The target is a DUF3047 domain-containing protein from Gammaproteobacteria.

Target sequence: MDLQKTPYLNWSWRIDKKLAISNEKTKRGDDFSARIYLIVKGSWAFWQTRAINYVWANNSRVNTAWANPFTGGNVIMVAARSANDQTKHRYTEKRNVLKDFKNYLGEDIRFIDGLAIMTDTYNSEGEALSYYADIYFSEQ

Starting minibinder sequence: MEIILKNHNGSNIIIVEFKDGIVIISANGLKFILPAKNARVEAELFPDGRLILKIDDKEDPDIYFIEYDPKTKKYIFKKKEKK

Co-folded model of the target and the binder:
Amino acid sequence: MDLQKTPYLNWSWRIDKKLAISNEKTKRGDDFSARIYLIVKGSWAFWQTRAINYVWANNSRVNTAWANPFTGGNVIMVAARSANDQTKHRYTEKRNVLKDFKNYLGEDIRFIDGLAIMTDTYNSEGEALSYYADIYFSEQ
Amino acid sequence: MEIILKNHNGSNIIIVEFKDGIVIISANGLKFILPAKNARVEAELFPDGRLILKIDDKEDPDIYFIEYDPKTKKYIFKKKEKK
Repeated sequence: MDLQKTPYLNWSWRIDKKLAISNEKTKRGDDFSARIYLIVKGSWAFWQTRAINYVWANNSRVNTAWANPFTGGNVIMVAARSANDQTKHRYTEKRNVLKDFKNYLGEDIRFIDGLAIMTDTYNSEGEALSYYADIYFSEQ
Repeated sequence: MEIILKNHNGSNIIIVEFKDGIVIISANGLKFILPAKNARVEAELFPDGRLILKIDDKEDPDIYFIEYDPKTKKYIFKKKEKK
């Protein structure tokens, strides 16, 4: 994906239940019902990636950012939706990926090598149910 | 394409990757490769490692299910007509 042509990532998502997480910025608390990774350098292997991980936060406000607790600063977590937003409600997100990589990782990038969505409940005792639709890159 | 992820009782990750007109669903070291079509795809992962995929292509008269049983390490493929 060439970000000079289509710098905006668009998606819709919904979660049905918030996870009971006390500190989501730690290894122990790194569980999210919904998240999207944008990956640079063509590798699907996470040990070789630089990435932004847009998450539906359990604790943090929108645009709160932190280093991934497993990889450090090569992966930056960004709250794209907050714990205060409604469950069982579909939200549409639009992010300028060029700007976000520059702002959060300090990098001028051009190509996204991969996009992944995921859900995990590794440290939580509840179910995670997430819905994703309308994922695309746009000029504006 | 619509993707629904349901993860029961912690410990497991479902990853869905999008590349070059295909979708790759990964869980428990398993990978499933699907064409990126106008479909509703559900992936449900259970604490014991059982995985159920439901694939509902809007242009197909059938709904497809793939179930992995981690105890037997076997796949069960089923289809069900839409009514």

All structures and effects on binding described here were inferred by computation, and none was observed experimentally.

## Mutant 1: G10->E, N12->R

The binder substitutions G10->E and N12->R were together predicted to be severely damaging. G10, in a loop, had hydrogen-bonded through its backbone to target T121, while N12, on strand 2, only grazed target D120 and T121. The mutant could not be placed reliably. The loop may have needed glycine's conformational freedom, but the arginine could also have been responsible.

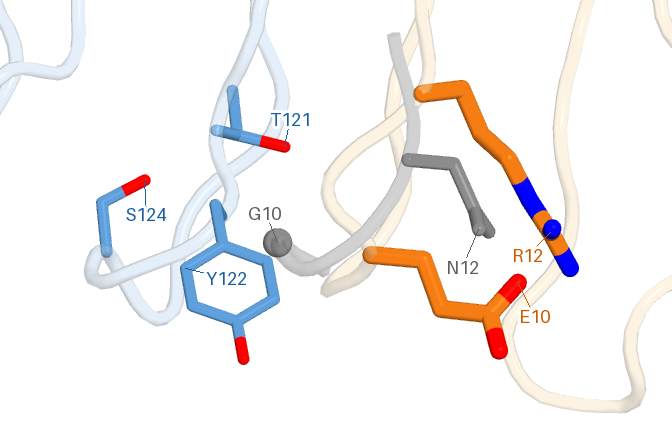
G10->E and N12->R laid onto the earlier pose near target T121, Y122 and S124, with old side chains gray, new ones orange and target residues blue. The close-ups each come from a single predicted structure, whose polar contacts are dashed; some don't hold up in repeat predictions, and the text doesn't count them.

## Mutant 2: L5->F

L5->F, on the binder's first strand, came out behind the starting design in the prediction. Leucine had nestled against target I117, M118, T119 and Y132, its backbone paired with target S130. No dependable pose emerged with phenylalanine, whose rigid ring was perhaps too bulky for this site.

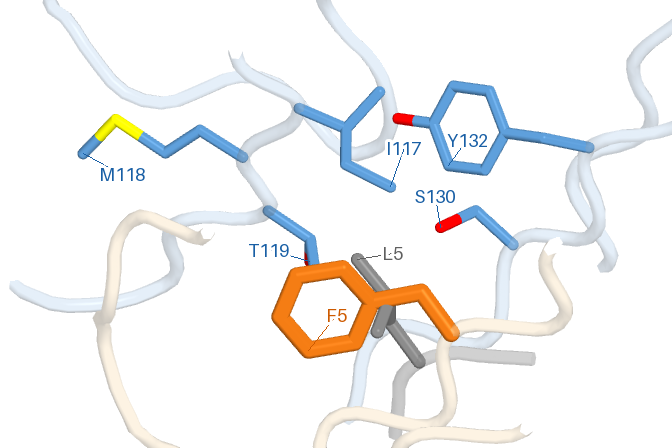
L5->F among target I117, M118, T119, S130 and Y132.

## Mutant 3: I15->F, K19->N

On strand 2, I15->F with K19->N was predicted to be neutral. The ring kept isoleucine's contact with target M118 and also reached target A116, while position 19 went from no lasting contact to brushing target D113. Binder S11 lost its packing against target Y122, possibly offsetting the gain. Neither substitution was kept.

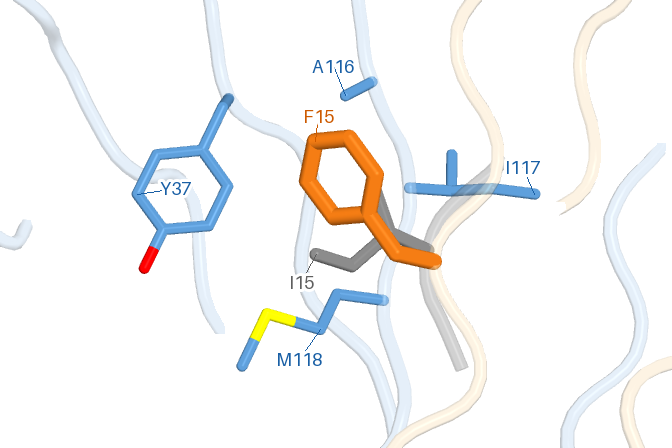
I15->F beside target Y37, A116, I117 and M118.

## Mutant 4: L5->I

L5->I was predicted to be deleterious, and the binder's placement became uncertain. Isoleucine matches leucine in size but branches closer to the backbone, so the result suggested that hydrophobicity alone was not enough at the site around target I117 and Y132.

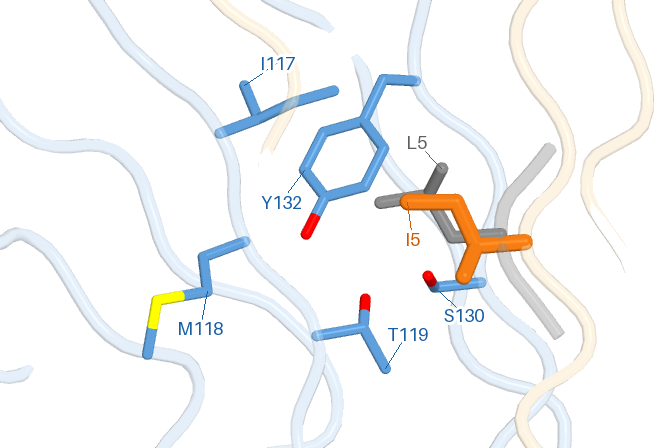
L5->I with target I117, M118, T119, S130 and Y132.

## Mutant 5: E2->S, I13->V

Combining E2->S with I13->V put the mutant far behind in the prediction. Binder E2 had only skimmed target Y132, whereas I13 had rested on target M118 and D120. Both side chains became shorter, but without a trustworthy model of the complex, the loss could not be traced to either.

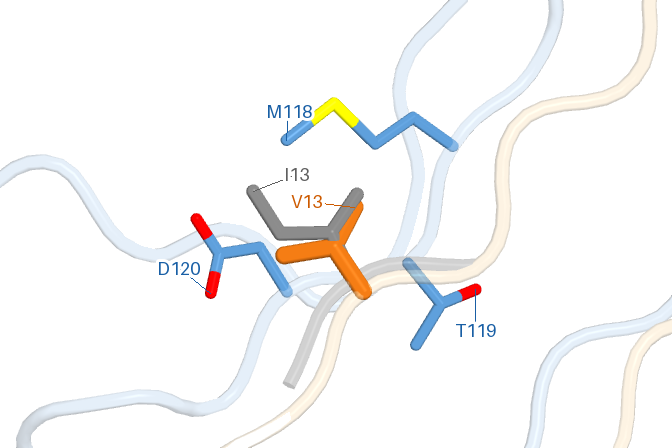
I13->V next to target M118, T119 and D120.

## Mutant 6: N9->G

N9->G, in the loop between strands 1 and 2, was predicted to be strongly beneficial and became the working design. Asparagine had made a backbone hydrogen bond with target G126, while glycine merely brushed target T121.

The gains lay elsewhere. Binder M1 formed a backbone hydrogen bond with target D134, binder N12 formed one with target T119, and binder N7 settled against that same threonine. In exchange, I13 left target D120, and V16 lost both its backbone bond and its packing with target I117. Glycine can adopt backbone angles that are costly for other residues, so it may have relaxed the turn and let both strands reseat.

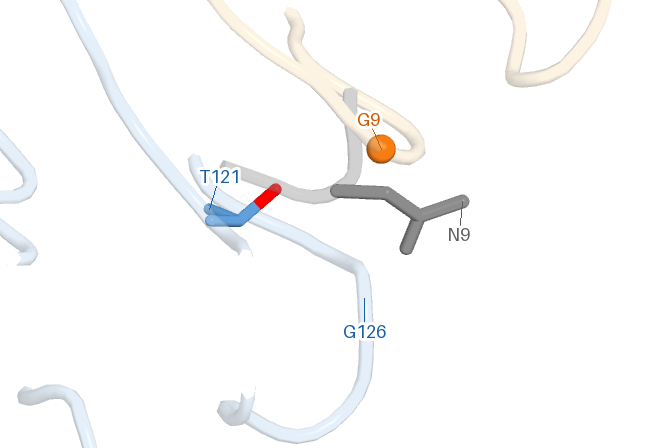
N9->G near target T121 and G126, with the old binder laid onto the new pose.

## Mutant 7: N12->I, F18->L

With N12->I and F18->L, the binder came out ahead in the prediction, and both were carried forward. I12 kept the backbone bond to target T119 and added side-chain packing against it, as might suit a β-branched residue in a strand. F18 had contacted target M1, G114, L115 and F137 and made a backbone bond to target D113; the smaller leucine lay against target I135 and F137.

Binder I15 also reached target I39, while N7 lost a hydrogen bond to the backbone of target T119. The contributions of the two substitutions could not be separated.

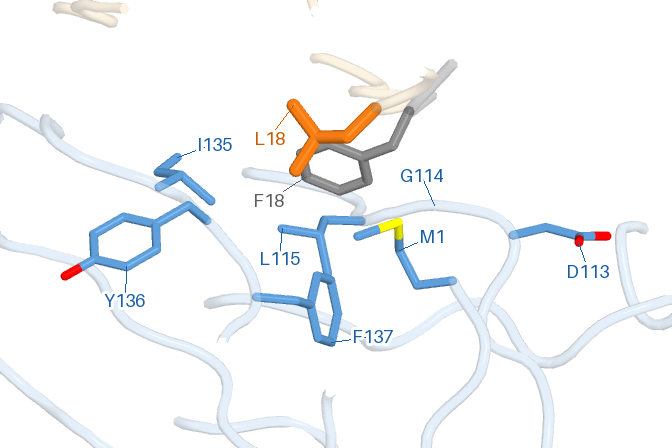
F18->L among target M1, D113, G114, L115, I135 and F137.

## Mutant 8: L5->Q, I14->F

L5->Q and I14->F were predicted to be tolerated, with no clear gain, and were not adopted. Glutamine preserved the packing on target I117 and T119 and the pairing with target S130. It gave up target M118 and Y132, but hydrogen-bonded to the T119 backbone, which may have compensated. F14 retained its backbone bond to target I117 and added packing there. Elsewhere, N7 regained its bond to target T119 and V16 met target L115, but I15 slipped off target I39.

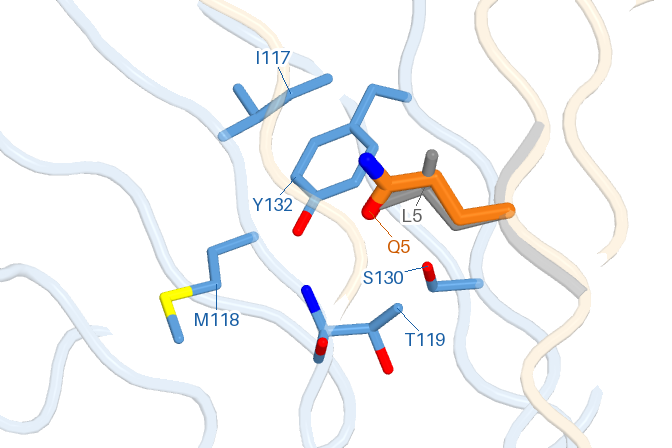
L5->Q surrounded by target I117, M118, T119, S130 and Y132.

## Mutant 9: I13->P, I14->F, L34->Y

The combination of I13->P, I14->F and L34->Y was predicted to be highly deleterious, and it yielded no convincing pose. I13 had leaned on target M118, I14 had paired with the backbone of target I117, and L34, on strand 4, had made no persistent contact. Since F14 had been tolerated in mutant 8, suspicion fell mainly on proline, which lacks an amide hydrogen and fits poorly within a strand.

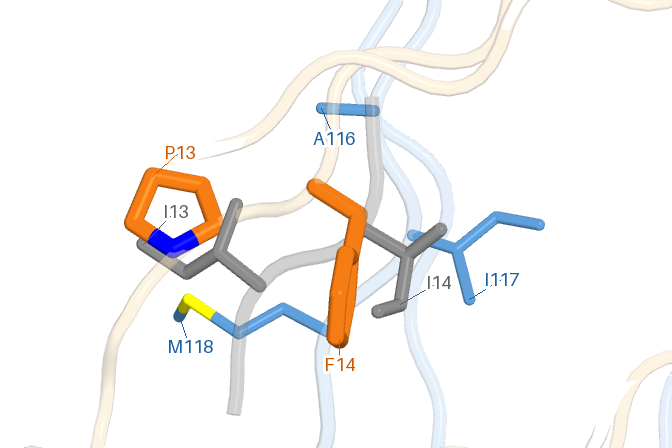
I13->P and I14->F alongside target A116, I117 and M118.

## Mutant 10: G10->K, I12->T

G10->K with I12->T fell far behind the working design in the prediction. G10 had hydrogen-bonded to target T121, which lysine scarcely touched. Residue 12 abandoned target T119 and bonded to T121 instead, as did binder G9 and S11. Further along, I14 lost its backbone bond to target I117, and I15 lost target I39 and A116. Strand 2 appeared to have slipped out of register, a cost that the new bonds near the loop did not seem to repay.

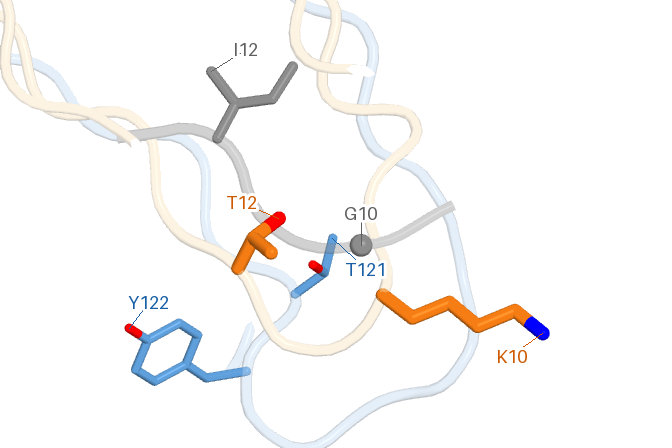
G10->K and I12->T near target T121 and Y122, with the old binder laid onto the new pose.

## Mutant 11: L5->R

L5->R was predicted to be damaging. The binder took up a different pose, in which leucine's packing and its backbone bond to target S130 gave way to a glancing contact with target Y136. The largely nonpolar site had accepted neutral glutamine, but probably could not accommodate a longer, charged side chain.

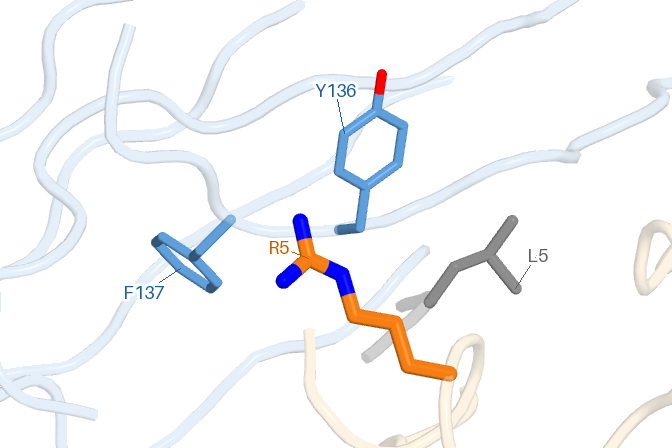
L5->R near target Y136 and F137, with the old binder superimposed on the new pose.

## Mutant 12: I13->P

On its own, I13->P was predicted to be severely deleterious. Proline still lay against target M118 and added target D120, and L18 gained target L115. However, the backbone bonds from I14 to target I117 and from V16 to target L115 disappeared, as did the contact of I15 with target I39. Strand pairing seemed to matter more than the extra packing, and proline alone could have accounted for mutant 9.

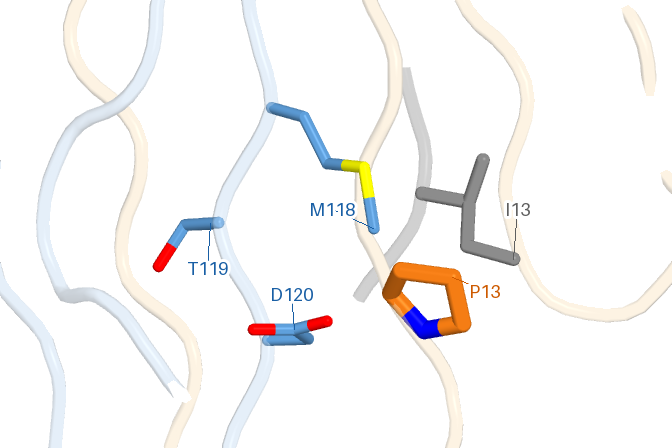
I13->P by target M118, T119 and D120, with the old binder laid onto the new pose.

## Mutant 13: E2->V, E17->S

E2->V and E17->S together came out behind in the prediction. Position 2 made only marginal contact with target Y132 either way. E17 had lain against target W44, whereas serine held no stable contact, presumably being too short to reach the indole. I15 also lost target I39, and L18 lost target F137. These changes pointed to position 17, though it was not tested alone.

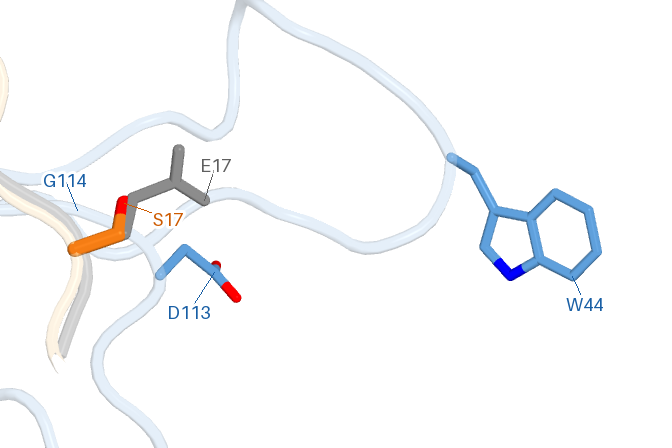
E17->S with target W44, D113 and G114.

## Mutant 14: V16->L

The prediction for V16->L was neutral, so valine stayed. Both residues made the same backbone bond to target L115, an interaction that needs no particular side-chain length. N7 recovered its hydrogen bond to the backbone of target T119, while L5 lost target I117 and I15 lost target I39 and A116.

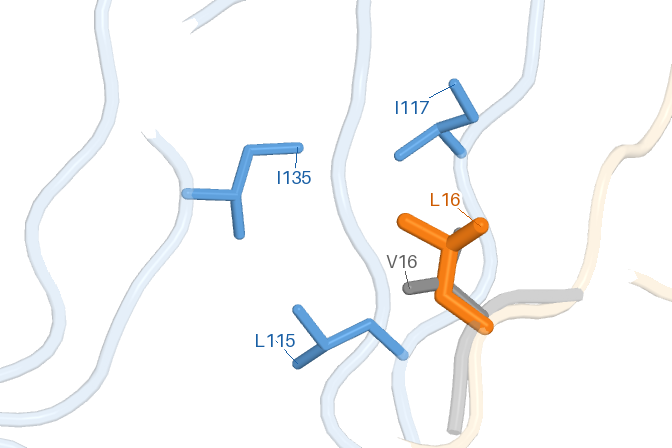
V16->L beside target L115, I117 and I135.

## Mutant 15: I4->M, K6->E, I13->L

Introduced together, I4->M, K6->E and I13->L were predicted to be very damaging. I4 had rested on target Y131 and K6 on target L129, but neither replacement kept a steady contact. The binder changed pose, moving residue 13 from target M118 to target A133, with a backbone bond to target Y132. Strand 2 thus occupied part of strand 1's former site, although which substitution drove the move remained unclear.

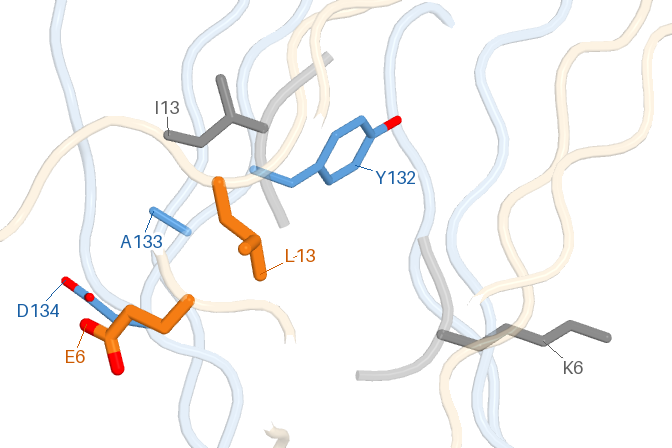
I13->L and K6->E with target Y132, A133 and D134, the old binder overlaid on the new pose.

## Mutant 16: I13->V, I15->F, K78->E

I13->V, I15->F and K78->E were jointly predicted to be advantageous, and all three entered the working design. V13 still contacted target M118, and F15 covered target I39, W44 and A116, as isoleucine had. Position 78, on strand 8, had no lasting target contact before or after. The unchanged partners did not explain the gain. The ring may have filled the patch beside target W44 better, but it had brought no net benefit in mutant 3, and V13 had been part of the damaging mutant 5, so context probably mattered.

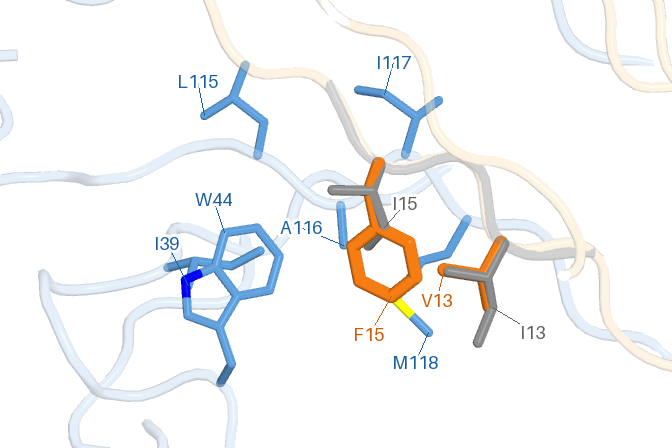
I15->F and I13->V against target I39, W44, A116 and M118.

## What the target wants

Mutant 16 was the best design overall, far ahead of the start in the prediction and with a confidently modelled interface. It carried N9->G, N12->I, I13->V, I15->F, F18->L and K78->E.

Final sequence: MEIILKNHGGSIVIFVELKDGIVIISANGLKFILPAKNARVEAELFPDGRLILKIDDKEDPDIYFIEYDPKTKKYIFEKKEKK

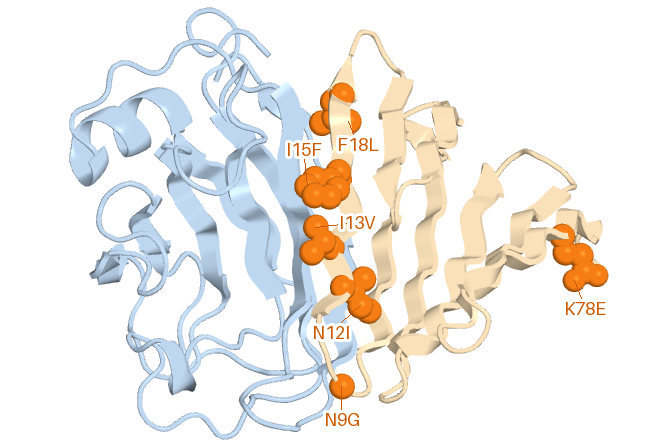
The whole final complex, with the target pale blue, the binder pale orange and side chains that differ from the start as orange spheres.

The predictions favored two binder strands paired with the target's backbone. Binder M1, I3, L5 and N7 bonded to target D134, Y132, S130 and A128, respectively, and binder G10, I12, I14 and V16 to target T121, T119, I117 and L115. In the connecting loop, glycine at 9 gave the clearest single gain, and both mutants that replaced G10 fared much worse.

The favored binder side chains were mostly hydrophobic: leucine at 5 against target I117 and Y132, β-branched residues at 12 and 13 over target T119 and M118, phenylalanine or isoleucine at 15 by target I39 and W44, and leucine at 18 by target I135. Combined substitutions also supported keeping I4, K6 and a side chain at 17 long enough to reach target W44, while positions 14 and 16 tolerated larger hydrophobic residues. The predictions argued against phenylalanine, isoleucine or arginine at 5, proline at 13, and combinations that pulled either strand away from its backbone partners.